# Redesigning a minibinder against a Hyphomicrobiales hydrogenase maturation protease

The binder covers a largely helical surface of the target, a hydrogenase maturation protease from Hyphomicrobiales. Glycine, threonine and aliphatic residues form the middle of this patch, with acidic residues and a histidine around them.

Target sequence: MAGSPLYVGIGNSFRSDDGVGPWIAGELGARGRDTKVHAGDGTGLIDLFQERGSIVLIDATQSGVEPGTLVTFDAIADRLPAEFFRYSTHRFALAEAVEIARHLGLLPKELMVYGIEGAIFEPGTSLSAPVRAAAEGLVDRLARQMQPQGAV

Starting minibinder, 93 residues: GYEDFTVEELEAHVEELKRYLRFAKRFPNNPEVMLWLLIQVAESYYFDEPEDVREKVKELAKQFPIDHEMLVDLIKETIEIVEEILEEKKAEQ

In silico complex, binder last:
Amino acid sequence: MAGSPLYVGIGNSFRSDDGVGPWIAGELGARGRDTKVHAGDGTGLIDLFQERGSIVLIDATQSGVEPGTLVTFDAIADRLPAEFFRYSTHRFALAEAVEIARHLGLLPKELMVYGIEGAIFEPGTSLSAPVRAAAEGLVDRLARQMQPQGAV
Amino acid sequence: GYEDFTVEELEAHVEELKRYLRFAKRFPNNPEVMLWLLIQVAESYYFDEPEDVREKVKELAKQFPIDHEMLVDLIKETIEIVEEILEEKKAEQ
Repeated sequence: MAGSPLYVGIGNSFRSDDGVGPWIAGELGARGRDTKVHAGDGTGLIDLFQERGSIVLIDATQSGVEPGTLVTFDAIADRLPAEFFRYSTHRFALAEAVEIARHLGLLPKELMVYGIEGAIFEPGTSLSAPVRAAAEGLVDRLARQMQPQGAV
Repeated sequence: GYEDFTVEELEAHVEELKRYLRFAKRFPNNPEVMLWLLIQVAESYYFDEPEDVREKVKELAKQFPIDHEMLVDLIKETIEIVEEILEEKKAEQ
């Protein structure tokens, strides 16, 4: 019913596993999906929510579970756990930006959030092995979802 | 501090602060939005501090209610500071 989603990779590609969102966005983009990379600042995210009726956010989490663990949130239906998304000060804005947008009636019609638990956040351009494996699995999963055009 | 930012990072931050300013003016009587914006500005200004700036701002806001005019002035002053640093860095290049 809603048009194809905008896939938004949140994070920093130069901070190891914090680059998982941008990495997945790049892979989905190579497979023909509509994608953006975003630093995660709160007012920029709320502006982004106004661009499309269906948005998928992809970010690293740091909640203490096993690295590579995939968590999924329907951010329309439920509040995001802010402490999962607090790797850097700018990235704390994600959960709060969603709640501010909800408070103001500015959420898109559909907002899904995928989190992949990171292991390594120090400077670096490579994803750790468990995070890379999880990211590849998520790319495959999201790429298999129905595309509005070319669906046969 | 901002002195450690590249020209490109400072330019992006000026645009971010301008978005904060427009957002503050759009919702001038919303305490939740004002607190949130104050936190965003404080975190961007003190991003290299070891302390939890976010929690300190929340605690101070309980004692000293946020005034819309004060928030707008703080954002404007921050823009001026970042723009001065940006111009100084451009002159060094």

In the starting complex, the binder's first two helices and the loop between them lie over the target's Gly42, Thr43, Ile46, Ala97, Ile100, His103 and Leu104, while binder arginines pair with the target's Asp41 and Glu96. All complexes here are computed models, and every binding outcome is a prediction drawn from them, not a measurement. Each round makes a substitution in the incumbent, the best design so far, and is judged against it.

## Round 1: W36I

With W36I, predicted affinity falls steeply. Trp36, on the binder's second helix, spreads its indole across the target's Gly42, Thr43, Ile46, Ala97 and Ile100. The isoleucine variant yields no reliable model of the complex. Glycine and alanine leave room for a broad ring, and a short, branched side chain probably cannot fill that space, however hydrophobic it is.

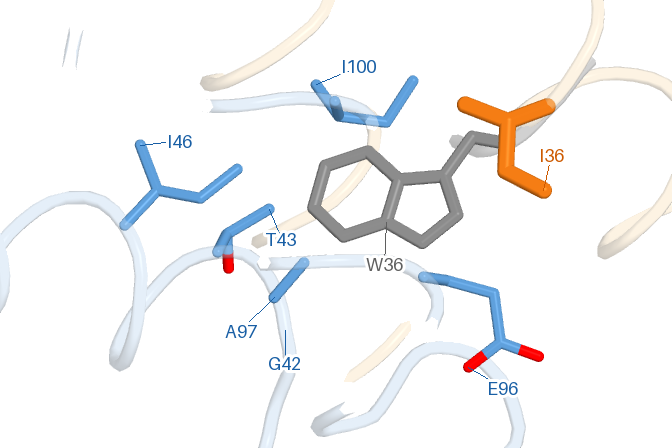
W36I beside target Gly42, Thr43, Ile46, Glu96, Ala97 and Ile100, with the old side chain gray, the new one orange and target residues blue. Each close-up shows one of several predicted models, with close polar atoms joined by dashes; some don't hold up in repeat predictions, and the text doesn't count them.

## Round 2: F27V

F27V is predicted to be severely damaging. From the loop after the binder's first helix, Phe27 rests against the target's Leu104. With valine there, the binder cannot be placed with any certainty. Valine keeps the nonpolar character but may lack the reach and flat face needed to cover the leucine.

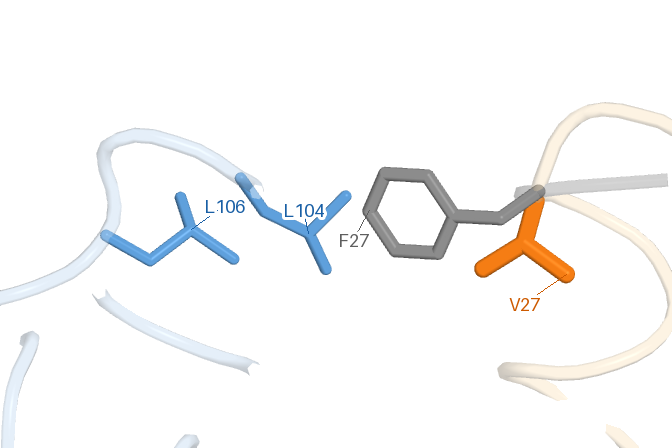
F27V, laid onto the earlier design's pose, near target Leu104 and Leu106.

## Round 3: V33A

Computed binding goes down sharply with V33A. Val33, on the binder's second helix, also touches the target's Leu104, and the alanine variant has no dependable binding geometry. Losing two methyl groups plausibly opens a gap in the packing around that leucine. The starting design remains the incumbent.

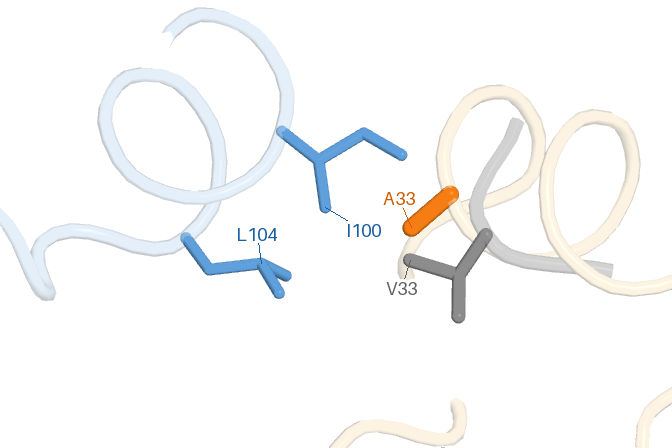
V33A near target Ile100 and Leu104.

## Round 4: F27Y

Predicted affinity rises with F27Y. The binder's Tyr27 lies against the target's Leu104 just as phenylalanine did, so the contacts do not explain the gain. Set beside the valine result, it suggests that this loop position suits an aromatic ring and has room for a hydroxyl. F27Y is carried forward.

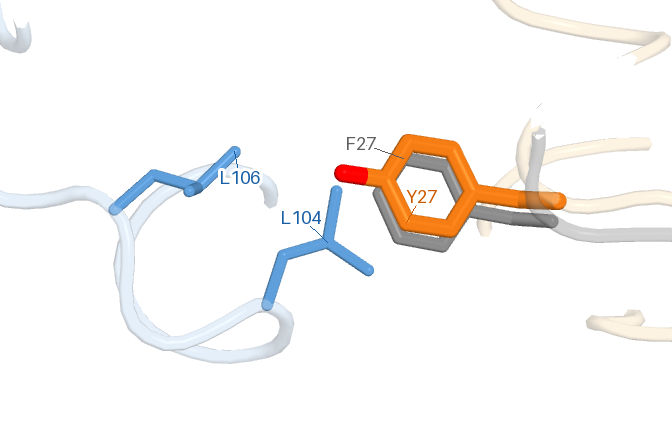
F27Y with target Leu104 and Leu106.

## Round 5: N30D

The N30D variant outperforms the incumbent in silico. Asn30, in the same binder loop, forms a hydrogen bond with the target's His103. Aspartate keeps that bond and also settles against the histidine. A carboxylate is a strong acceptor and would be especially suitable if the imidazole carries some positive charge, which may account for the improvement. The incumbent now carries F27Y+N30D.

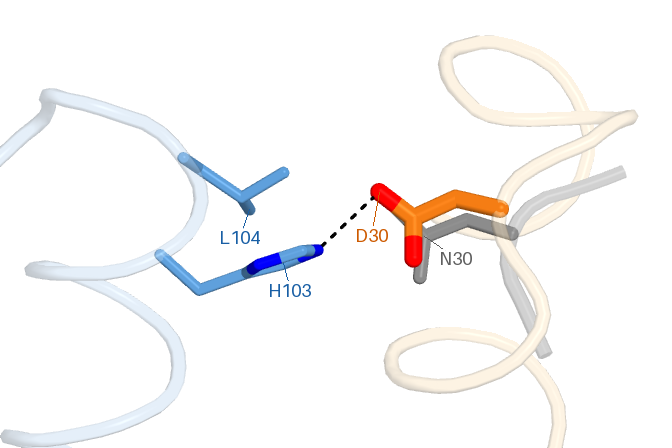
N30D with target His103 and Leu104.

## Round 6: F23A

F23A leaves predicted affinity far lower. Phe23 extends from the binder's first helix to the target's Thr43 and Ile46, and in the starting model also to Leu104. No trustworthy complex emerges for the alanine variant. Removing the ring probably leaves a hollow over the nonpolar middle of the site.

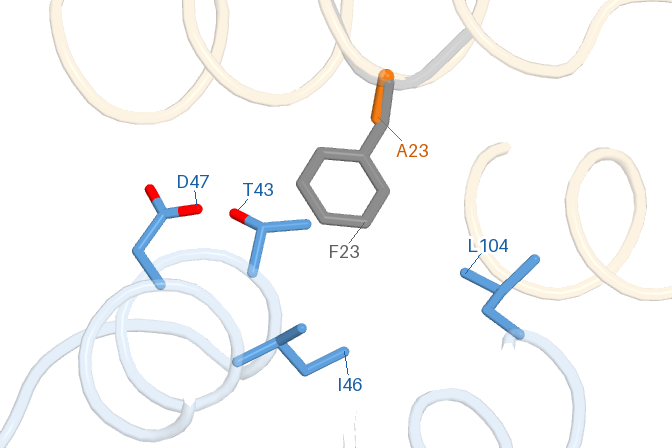
F23A, laid onto the earlier design's pose, near target Thr43, Ile46, Asp47 and Leu104.

## Round 7: R19H

R19H is predicted to be tolerated, with no clear gain. Arg19, on the binder's first helix, forms a salt bridge with the target's Asp41. Histidine gives this up but hydrogen bonds to the target's Thr43 and Asp47 and leans on Thr43, while the binder's Arg26 picks up a salt bridge with Asp47. The new polar interactions appear to offset the lost one. The incumbent keeps Arg19.

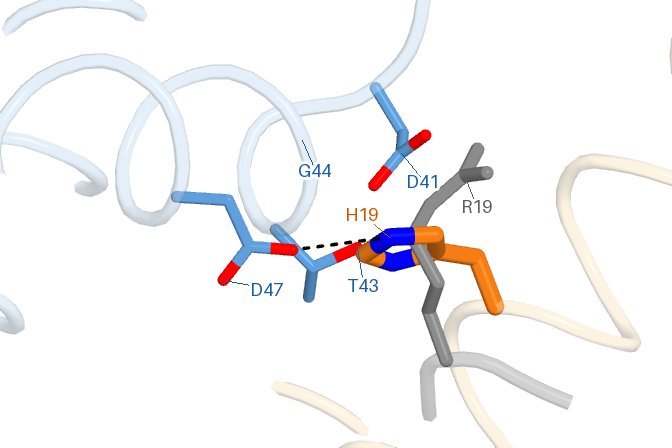
R19H among target Asp41, Thr43, Gly44 and Asp47.

## Round 8: E43L

Computed binding holds about level with E43L. The binder's Glu43, on its second helix, lies against the target's Tyr87, whereas leucine finds no lasting partner. Elsewhere, the binder's Glu51 gains a salt bridge with the target's Arg86. Either the tyrosine contact matters little or the new pairing makes up for it. The substitution is not kept.

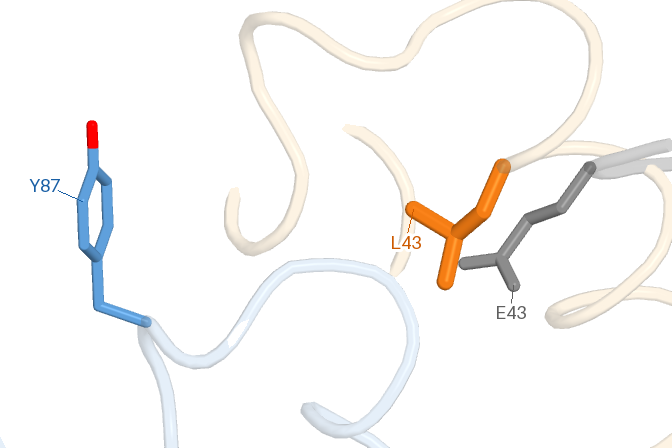
E43L near target Tyr87.

## Round 9: R22K

With R22K, predicted affinity is essentially unchanged. Arg22, on the binder's first helix, pairs with the target's Asp47. The shorter lysine does not hold that contact, but the binder's Arg26 forms a salt bridge with the same aspartate. This acid can apparently be served from either position, which would explain the even result. Arg22 stays.

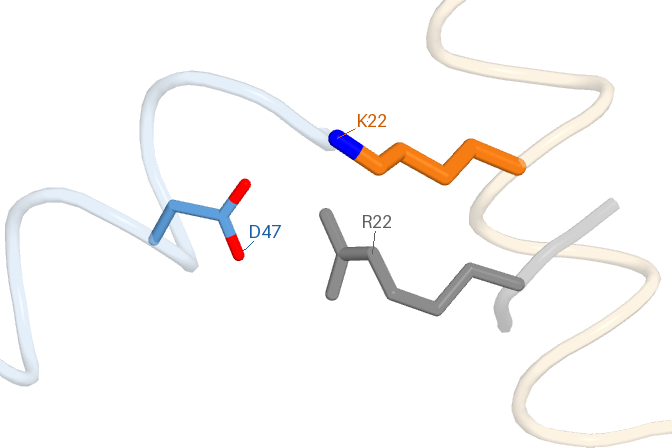
R22K near target Asp47.

## Round 10: E32Y

The E32Y variant underperforms the incumbent in silico. Glu32, on the binder's second helix, touches the target's His103 and hydrogen bonds to it. Tyrosine contacts both His103 and the target's Ile100 but makes no such bond. In addition, the binder's Trp36 gains contact with the target's Glu96, and the binder's Tyr20 leaves the target's Asp41. As in round 5, the histidine seems to favor a carboxylate, and a ring appears to be a poor exchange for one.

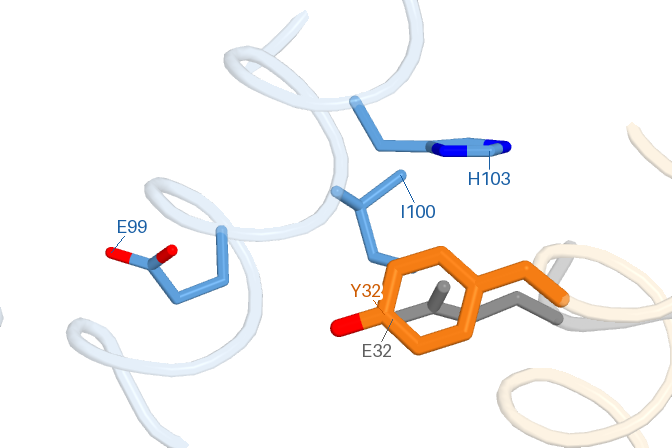
E32Y with target Glu99, Ile100 and His103.

## Round 11: Y20Q

Y20Q is predicted to be advantageous. Tyr20, on the binder's first helix, sits against the target's Asp41 and Thr43, while glutamine only grazes Thr43. The binder's Arg19 now lies along the target's Thr43 and Gly44, and its Trp36 trades contact with the target's Ala97 for Glu96.

The slimmer, polar side chain may let its neighbors seat better, or spare Asp41 from being shielded from water by a ring. A residue can thus touch the target without being the best choice for its position. The incumbent becomes Y20Q+F27Y+N30D.

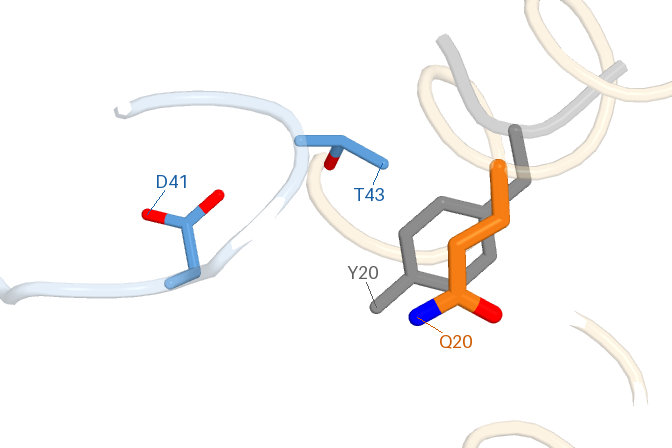
Y20Q near target Asp41 and Thr43.

## Round 12: F23L

Predicted affinity falls with F23L. The binder's Phe23 spans the target's Thr43 and Ile46, but leucine reaches only Thr43, and the binder's Trp36 regains contact with the target's Ala97. The penalty is milder than with alanine, consistent with leucine filling part of the space. Reaching Ile46 seems to take the larger ring, which is retained.

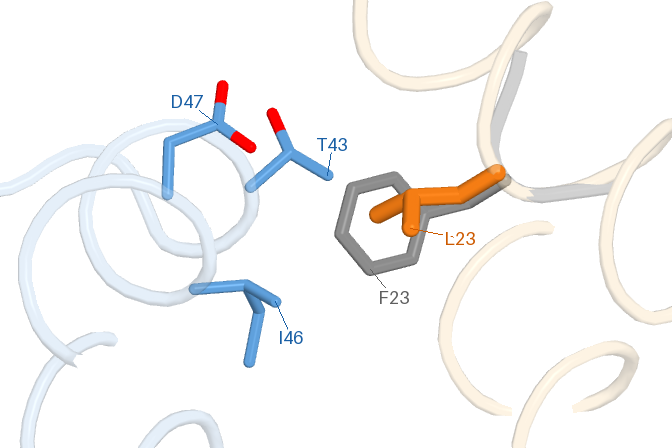
F23L with target Thr43, Ile46 and Asp47.

## Round 13: F47E

F47E makes no appreciable difference to computed binding. Phe47 lies in the loop after the binder's second helix and has no persistent contact with the target. Glutamate has none either, so the added charge forms no stable pair with the target's nearby Arg91. The incumbent stands.

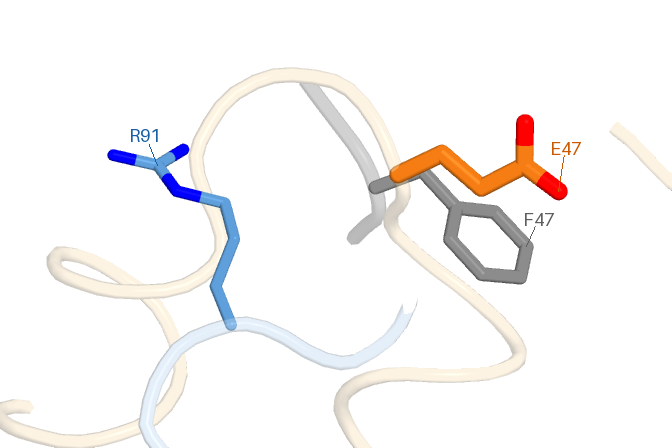
F47E near target Arg91.

## Round 14: L37N

Predicted affinity is lower with L37N. Leu37, on the binder's second helix, just brushes the target's Thr43, and asparagine loses even that. The binder's Arg19 comes away from the target's Thr43 and Gly44, while its Phe23 picks up the target's Ile100 and Leu104. Such a light direct contact seems unlikely to explain the loss. Leucine may instead brace the neighboring interface residues, a role ill suited to a polar side chain with weak helix propensity. Leu37 stays.

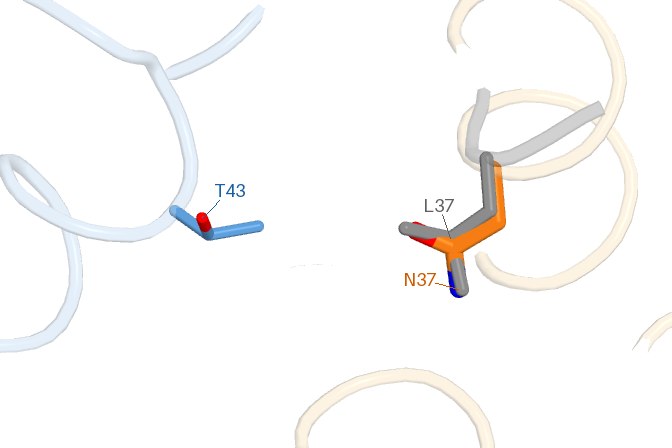
L37N near target Thr43.

## Round 15: F47Y

F47Y is predicted to be neutral. Like phenylalanine and glutamate before it, tyrosine at binder position 47 keeps no hold on the target. This loop position appears to lie outside the working interface, and the substitution is not adopted.

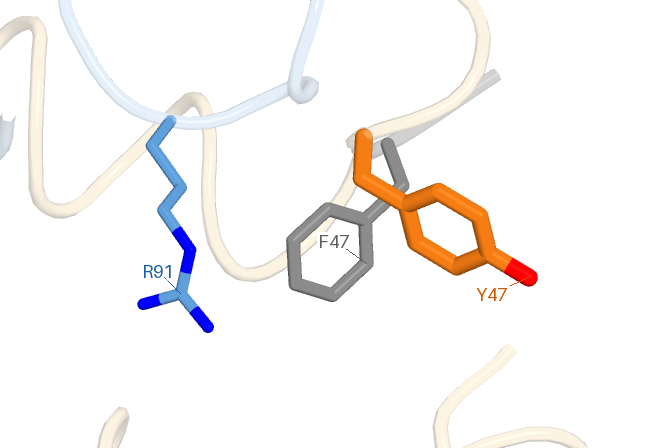
F47Y near target Arg91.

## The resulting design

The best design is Y20Q+F27Y+N30D. Its predicted affinity is far higher than that of the starting binder, and its interface is modeled with confidence.

Final sequence: GYEDFTVEELEAHVEELKRQLRFAKRYPNDPEVMLWLLIQVAESYYFDEPEDVREKVKELAKQFPIDHEMLVDLIKETIEIVEEILEEKKAEQ

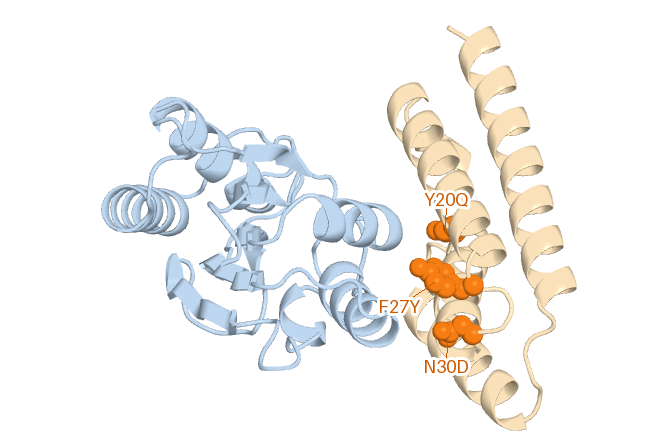
The whole final complex, with the target pale blue, the binder pale orange and side chains that differ from the start as orange spheres.

## What this target wants from a binder

The predictions favor large aromatic side chains over the middle of the site: tryptophan at binder position 36, covering the target's Gly42, Thr43, Ile46 and Ile100, and phenylalanine at 23, spanning Thr43 and Ile46. The target's Leu104 is best met by the binder's Tyr27 and Val33. Every smaller replacement tried at these positions lowers computed binding, usually by a wide margin.

Around this core, the models favor carboxylates at binder positions 30 and 32, facing the target's His103, and glutamine over tyrosine at 20, beside the target's Asp41. The binder's Arg19 and Arg22 pair with the target's Asp41 and Asp47, though each accepts the alternative tried, with the binder's Arg26 engaging Asp47 in both cases. The final model also pairs the binder's Glu51 and Arg54 with the target's Arg86 and Glu96, but neither position has been varied.

The changes at binder positions 43 and 47 offer no predicted gain. The predictions argue against shrinking the hydrophobic core, trading the binder's Glu32 for a ring, or making its supporting Leu37 polar.